# Swapping side chains on a minibinder for a PepSY domain

The surface this binder covers has three parts: an exposed strand with valine, glutamate, arginine and threonine side chains, the short loop leading into it, and a neighboring helix that presents a tyrosine. It belongs to a PepSY domain-containing protein from Alcanivoracaceae.

Target sequence: MGALSMPMAQADISVEDLHGVLERSAEYGFTYYKDIEIDDDGSAEIEGWLAGNAMAKVTFSAQGAVVEERTRGERERKHSMQQSDVRAAVQAAAGEGLTRVDDVQINRKNVIEVEGQTADGKDIDVRVQLGSFDIVKVDKDD

Starting binder, 66 residues: MKTYRVIVDLEDDEVTRIYFDSNGERVSPRTAVRIRAALRDALPPLKPRRARRGGSTFVFEVRLPQ

Predicted complex (target, then binder):
């Protein structure tokens, strides 16, 4: 009697691979980011602002191709991250043990949430203040 | 020159989606920017007739120099 009880593959990428996602998104034209989400197949969905105030959600394949753009219309860039802010927040989260990234998003209080996993596969959620990048909260699955 | 086939959804004369991965062709970010720019030049004057559910999706062929 054998049992396979493996869950579906986790939707995450390494911190190192996130740099490539950011580079490709900037090549496509993203200047500000609202949300970066990694899907089960390694593709990335990025919501943010393209040149001007054109807000869009774009899907990048795991291999870096542009798959789809959905238009959100013009929207003021409130509560947004520049690429450098994303990198700084992820670096702060890495200091708390995060090695893999599932999601990076910013809320209405300009707190950046970096969700992912530690090296031993435990869930971790790190909240970082935009600007200072001080740790606001860390939730670890212990 | 290379030809790319992309699928564009419209609602009320506005583009709502662009699918870059039609026909299995992989589209790099740089190429996707060029396709989007070509579509913007063509699409704002594009005015489909009265929208109907089956007629709101279009296929475009975009030819770009290599």
């Amino acid at each position: 009697m054998g049992a396979l009880s493996m869950p579906m593959a986790q939707a995450d990428i390494s911190v190192e691979d996130l740099h490539g996602v950011l580079e490709r998104s900037a090549e496509y034209g993203f200047t500000y980011y609202k949300d970066i989400e990694i899907d089960d197949d390694g593709s990335a969905e990025i919501e943010g602002w393209l040149a001007g105030n054109a807000m869009a959600k774009v899907t990048f394949s795991a291999q870096g191709a542009v798959v789809e753009e959905r238009t959100r219309g013009e929207r003021e860039r409130k509560h947004s991250m520049q690429q450098s802010d994303v990198r700084a927040a992820v670096q702060a989260a890495a200091g708390e043990g995060l090695t893999r990234v599932d999601d990076v998003q910013i809320n209405r209080k300009n707190v950046i949430e970096v969700e992912g996993q530690t090296a031993d596969g435990k869930d971790i959620d790190v909240r970082v203040q935009l600007g200072s990048f001080d740790i606001v909260k860390v939730d670890k699955d212990d | 020159m290379k030809t790319y086939r992309v699928i564009v959804d419209l609602e009320d004369d506005e583009v709502t989606r662009i699918y870059f991965d039609s026909n299995g062709e992989r589209v790099s970010p740089r190429t996707a920017v060029r396709i989007r720019a070509a579509l913007r030049d063509a699409l704002p004057p594009l005015k489909p007739r009265r929208a109907r559910r089956g007629g709101s999706t279009f296929v475009f062929e975009v030819r770009l120099p290599q």

All structures and binding outcomes here come from computation, not measurement. At the start, the binder's second strand pairs with the target strand around Glu69, and its helix lies against target Tyr28. Every swap is in the binder, and each candidate is compared with the parent sequence, the best design so far.

## I18L + Y19F + A32L

What follows from two conservative strand swaps and a larger helix residue?

Result: Predicted affinity is far lower, and no reliable complex emerges. In the parent, Ile18 makes a backbone hydrogen bond with target Glu69, Tyr19 rests on target Glu68, and Ala32 fits against target Tyr28 and Val66. Leucine may crowd that last spot, though no swap is isolated.

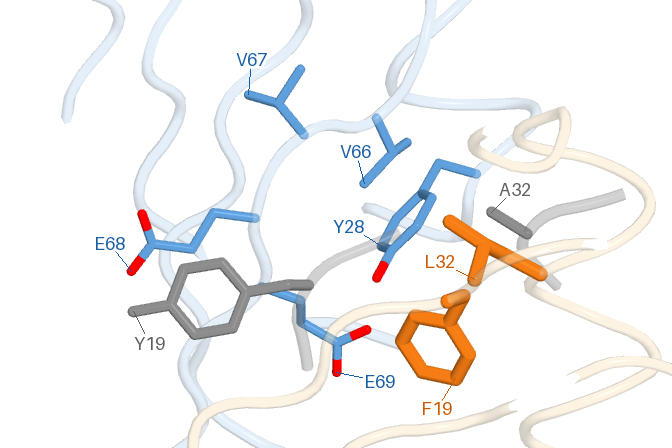
A32L and Y19F near target Tyr28 and Val66 to Glu69, with old side chains gray, new ones orange and target residues blue. The close-ups each come from a single predicted structure, whose polar contacts are dashed; the discussion ignores those that don't recur across predictions.

## T16G + V27Y + R36M

How does the binder take a strand glycine, a loop tyrosine and a helix methionine?

Result: The combination is predicted to be very harmful, leaving the binder's placement uncertain. Thr16 and Val27 hydrogen-bond through their backbones to target Thr71 and Val66, and glycine may loosen the strand. Arg36 contacts target Tyr28 and forms a salt bridge with target Glu69, which uncharged methionine cannot do.

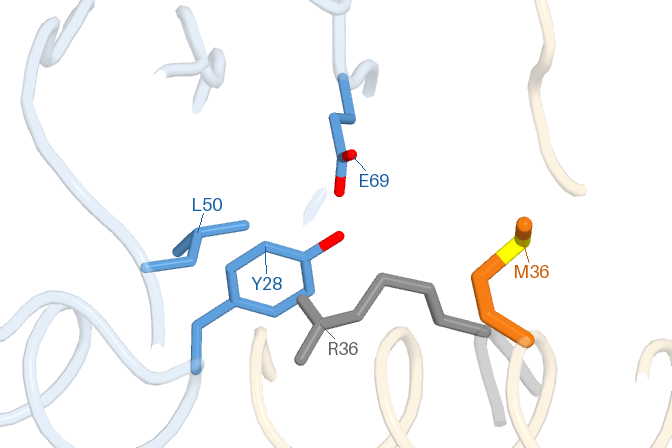
R36M, overlaid on the earlier pose, with target Tyr28, Leu50 and Glu69.

## F20A + D21L

What if the loop after the second strand trades a ring for alanine and an acid for leucine?

Result: This candidate comes out far behind in the prediction, without a settled binding mode. Phe20 covers target Val66 and Val67 and bonds to the Val67 backbone, whereas Asp21 only grazes Val67. Losing the ring's nonpolar surface is the likelier cause.

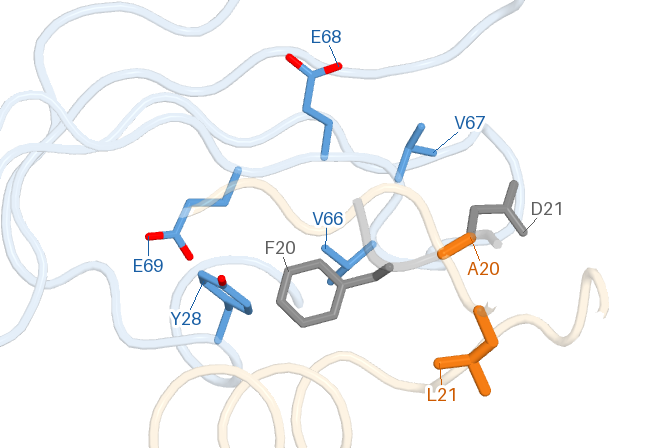
F20A and D21L beside target Tyr28 and Val66 to Glu69.

## V15I + T16S + V33A

What comes of enlarging one strand residue while trimming its neighbor and a helix valine?

Result: The set is computed to be favorable and becomes the parent sequence. Each position keeps its role: Ile15 brushes target Thr71, Ser16 bonds to its backbone, and Ala33 touches target Tyr28. Elsewhere, binder Phe20 gains contact with target Glu68, and binder Arg36 packs against target Leu50 and Glu69. The smaller alanine may let the helix settle closer, but the credit is shared.

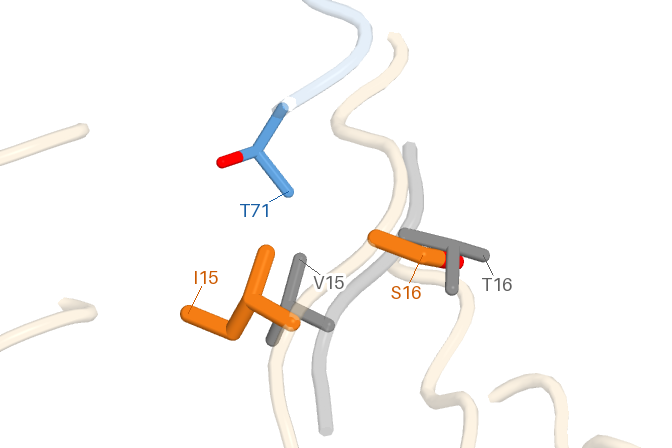
T16S and V15I next to target Thr71.

## S16T + F20E + D21E

What happens when threonine returns to the strand and two glutamates enter the loop?

Result: The swaps are predicted to diminish binding sharply, and the model cannot place the binder with confidence. Ser16 pairs with target Thr71, as threonine did earlier, and Asp21 leans on target Val67. Phe20 now spans target Tyr28, Val66, Val67 and Glu68, so a glutamate there would probably put charge against nonpolar groups and near another acid.

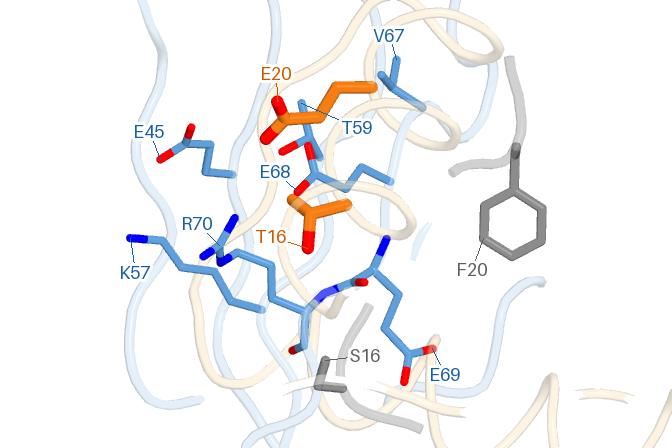
F20E and S16T, superimposed on the earlier pose, with target Glu45, Lys57, Thr59 and Val67 to Arg70.

## I15L + R17H + A32F

How do leucine and histidine in the strand combine with phenylalanine in the helix?

Result: Predicted affinity drops steeply, with no dependable pose. Ile15 hardly meets the target, but Arg17 lies across target Glu68 and Arg70, forming a salt bridge with the glutamate. Histidine is shorter and mostly neutral. Phenylalanine may also overfill Ala32's place against target Tyr28 and Val66.

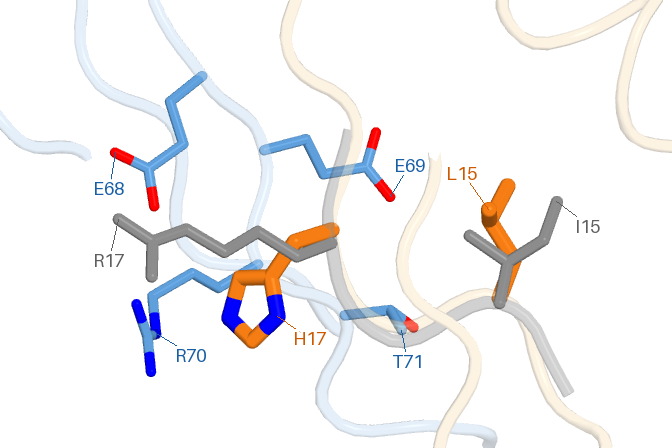
R17H and I15L, set onto the earlier pose, beside target Glu68 to Thr71.

## S16A + F20L + D21I

What do aliphatic side chains do at these strand and loop positions?

Result: They are computed to be strongly unfavorable, and the docking becomes uncertain. Alanine could in principle keep Ser16's backbone bond to target Thr71. Leucine, though nonpolar, lacks the broad face that Phe20 spreads between target Tyr28 and the strand, and branched isoleucine may not suit the loop where Asp21 meets target Val67.

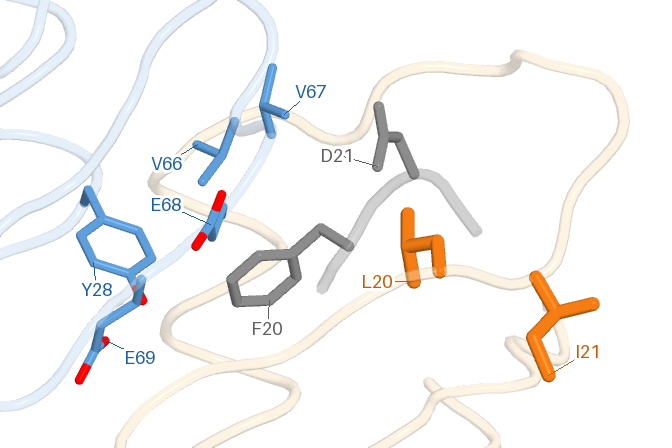
F20L and D21I, overlaid on the earlier pose, with target Tyr28 and Val66 to Glu69.

## Y19D + R26L + K47R

What is the effect of an aspartate in the strand, with leucine and arginine in two loops?

Result: This candidate comes out ahead in the prediction and takes over as the parent sequence. Tyr19 rested on target Glu68, while Asp19 only skims target Val67. Leu26 keeps Arg26's contact with target Ala65, a natural nonpolar partner, but gives up the packing and hydrogen bond with target Gln63. Position 47 has no lasting target contact either way. These contacts do not explain the gain.

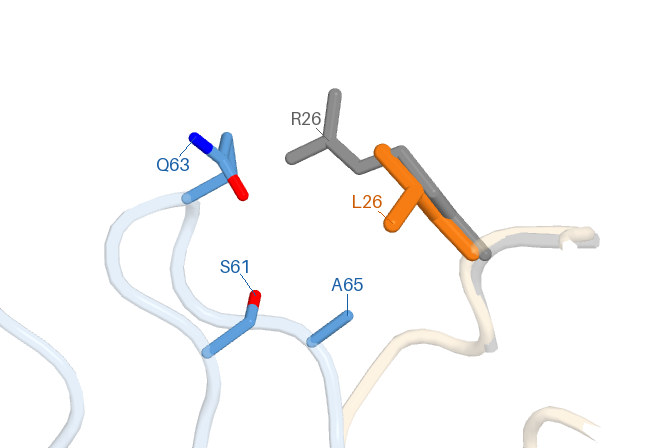
R26L near target Ser61, Gln63 and Ala65.

## F20L + A32L + R40K

How does the design fare with leucines in the loop and helix, plus a helix lysine?

Result: The trio is predicted to be very harmful, and no convincing complex forms. Phe20 and Ala32 both touch target Tyr28 and Val66, so the leucines may underfill one site and crowd the other. Binder Arg40 has a salt bridge with target Glu69 in this parent, and lysine keeps the charge with less reach.

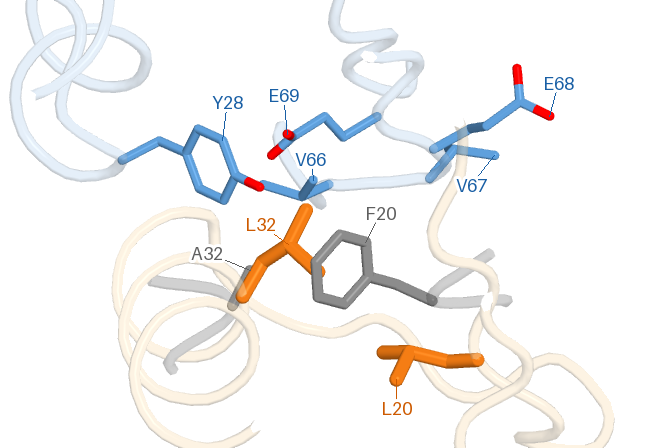
F20L and A32L, placed on the earlier pose, with target Tyr28 and Val66 to Glu69.

## R17E + A32M + R40K

What if a strand charge is reversed while the helix receives methionine and lysine?

Result: Predicted affinity is much lower, with the pose left in doubt. Glutamate at 17 might complement target Arg70, but it would repel target Glu68, Arg17's salt-bridge partner. The other swaps add bulk beside target Tyr28 and alter the link to target Glu69, so charge reversal need not be the whole cause.

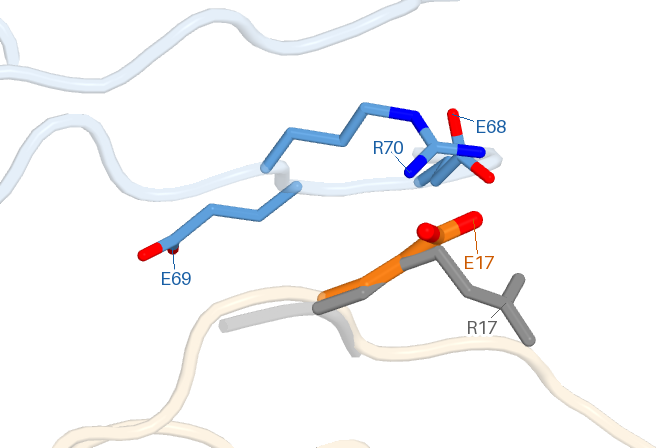
R17E, superimposed on the earlier pose, beside target Glu68, Glu69 and Arg70.

## D19E + P29G + A32L

What follows when a strand acid lengthens and the helix takes glycine and leucine?

Result: The candidate falls far behind in the prediction and finds no secure placement. Asp19 has little contact to lose. Pro29, however, nestles among target Arg24, Glu27, Tyr28 and Val66, and glycine removes both its ring and its rigidity. Ala32, on the same patch, is enlarged again.

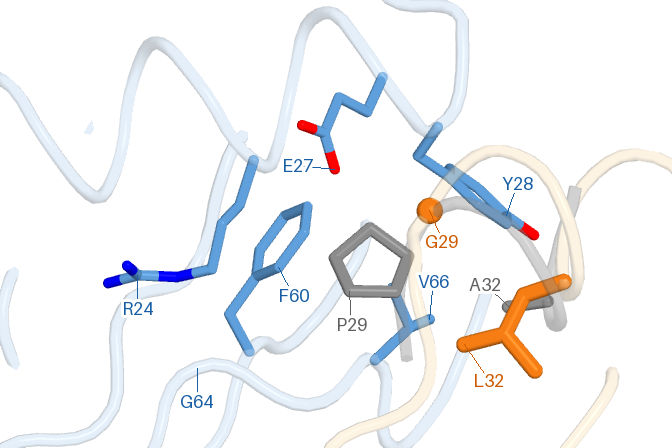
P29G and A32L with target Arg24, Glu27, Tyr28, Phe60, Gly64 and Val66.

## S16D + D21N + A33V

How do a strand aspartate and a loop asparagine work with valine restored to the helix?

Result: Together they are predicted to diminish binding greatly, although a pose survives. Asp16 keeps the bond to target Thr71 and adds a salt bridge with target Arg70, and Asn21 adds a backbone bond to target Val67. Val33 still touches target Tyr28, but binder Phe20 loses that tyrosine, binder Arg36 loses target Leu50, and binder Arg40 loses its bridge to target Glu69. Valine may be propping the helix away, at a cost the new polar contacts do not repay.

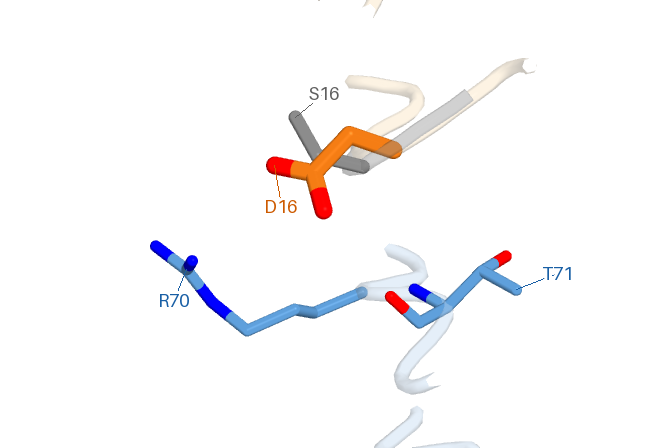
S16D beside target Arg70 and Thr71.

## R17H + V27N + A32M

What comes of a strand histidine, a loop asparagine and a helix methionine?

Result: The combination is computed to be highly unfavorable, with no trustworthy arrangement. Arg17's bridge to target Glu68 and Ala32's close fit are both at risk again. Val27 bonds to target Val66 through its backbone, so asparagine might act indirectly, by changing the loop's shape.

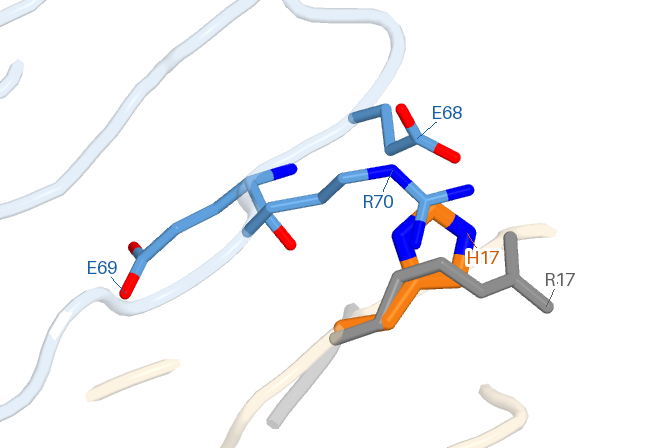
R17H, set onto the earlier pose, with target Glu68, Glu69 and Arg70.

## R17Q + P29W

What do glutamine in the strand and tryptophan in the helix bring?

Result: Predicted affinity falls a long way, and the binder's position is unresolved. Glutamine can hydrogen-bond but lacks Arg17's charge for target Glu68. Tryptophan is probably too large for Pro29's niche between the target helix and Val66. Either swap could be responsible.

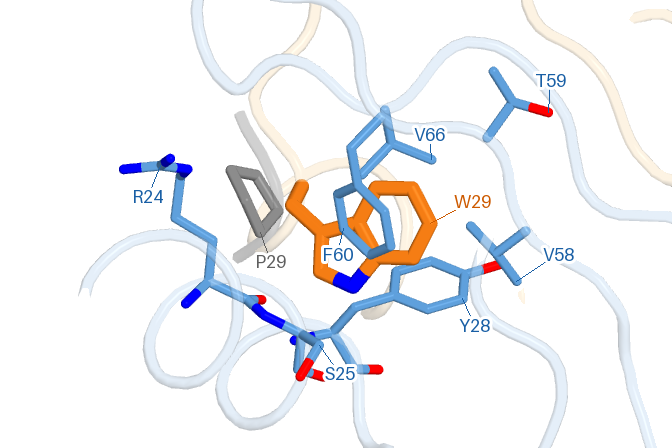
P29W, overlaid on the earlier pose, with target Arg24, Ser25, Tyr28, Val58 to Phe60 and Val66.

## V27I + P45E

What happens when a loop valine grows slightly and a helix proline becomes glutamate?

Result: The pair is predicted to boost binding and gives the next parent sequence. Ile27 retains the backbone bond to target Val66, and binder Ile18 now packs against target Glu69. Neither proline nor glutamate at 45 stays in touch with the target. Isoleucine may firm up the loop, or glutamate may suit the helix better, but the two are not tested apart.

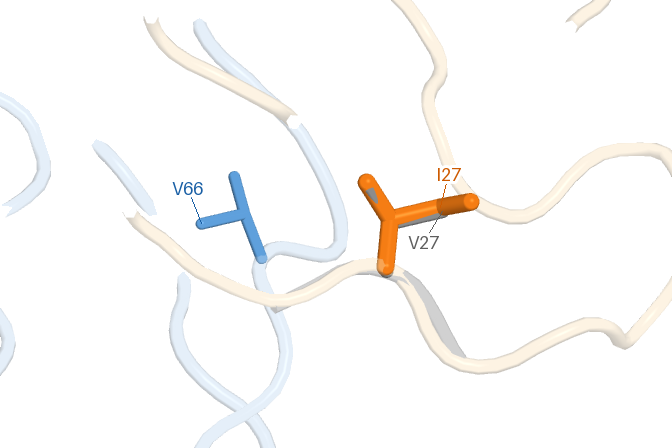
V27I next to target Val66.

## F20P + D21A + I27V

How do the loops respond to proline, alanine and a return to valine?

Result: The swaps are predicted to be severely harmful, and no clear pose remains. Phe20 and Asp21 both make backbone bonds to target Val67 in this parent. Proline lacks the aromatic ring and the amide hydrogen, making it the main suspect, since valine at 27 has already supported the bond to target Val66.

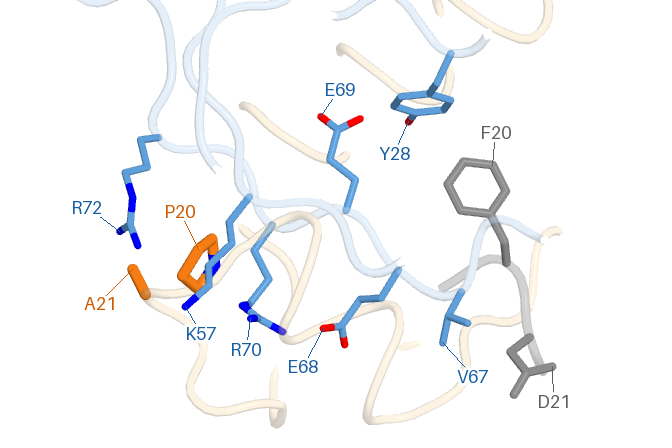
F20P and D21A, placed on the earlier pose, with target Tyr28, Lys57, Val67 to Arg70 and Arg72.

## D21N + R53E + G55A

What if a loop aspartate becomes an amide, alongside two swaps in and near the third strand?

Result: The set is predicted to be harmless but no better, so the parent stays. Asn21 keeps Asp21's packing and backbone bond with target Val67, while positions 53 and 55 remain clear of the target. This suggests that D21N was not the trouble when it accompanied S16D and A33V.

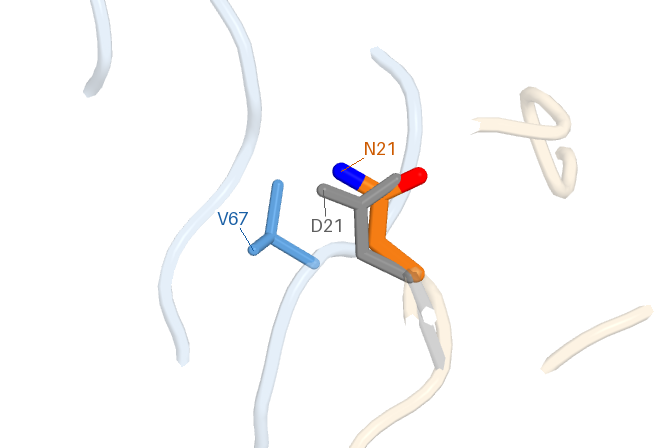
D21N beside target Val67.

## D21G + L26E + P48A

What is the effect of glycine, glutamate and alanine at three loop positions?

Result: Predicted affinity is essentially unchanged, and the parent is kept. Gly21 loses the packing against target Val67 but preserves the backbone bond. Glu26 touches target Ala65 as leucine did, and position 48 makes no sustained contact before or after.

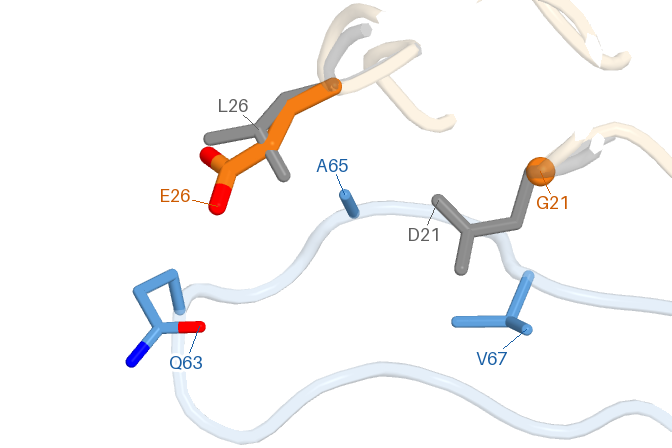
L26E and D21G near target Gln63, Ala65 and Val67.

## What this target wants from a binder

The best design carries V15I + T16S + V33A, Y19D + R26L + K47R and V27I + P45E, and it comes out far ahead of the start in the prediction, with a confidently modelled interface.

Final binder: MKTYRVIVDLEDDEISRIDFDSNGELISPRTAARIRAALRDALPELRPRRARRGGSTFVFEVRLPQ

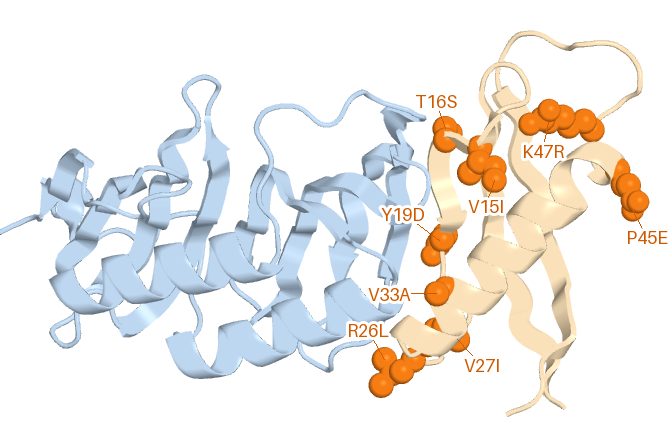
The final complex, with the target pale blue, the binder pale orange and side chains that differ from the start as orange spheres.

The predictions favor backbone pairing along the target's strand and loop: binder Ser16 with Thr71, Ile18 with Glu69, Phe20 and Asp21 with Val67, and Ile27 with Val66. Around target Tyr28 and Val66, they favor an aromatic ring at binder position 20, proline at 29, and alanine at 32 and 33. Arginines at binder positions 17 and 36 supply the positive charge for target Glu68 and Glu69.

Binder position 21 accepts aspartate, asparagine or glycine, all common in turns, and position 26 accepts quite different side chains. The predictions argue against replacing Phe20, Pro29 or Arg17, and against adding bulk at 32 or 33. Because swaps always came in groups, these preferences are inferred from recurring patterns, and the case for Arg36 rests on its contacts and a single candidate.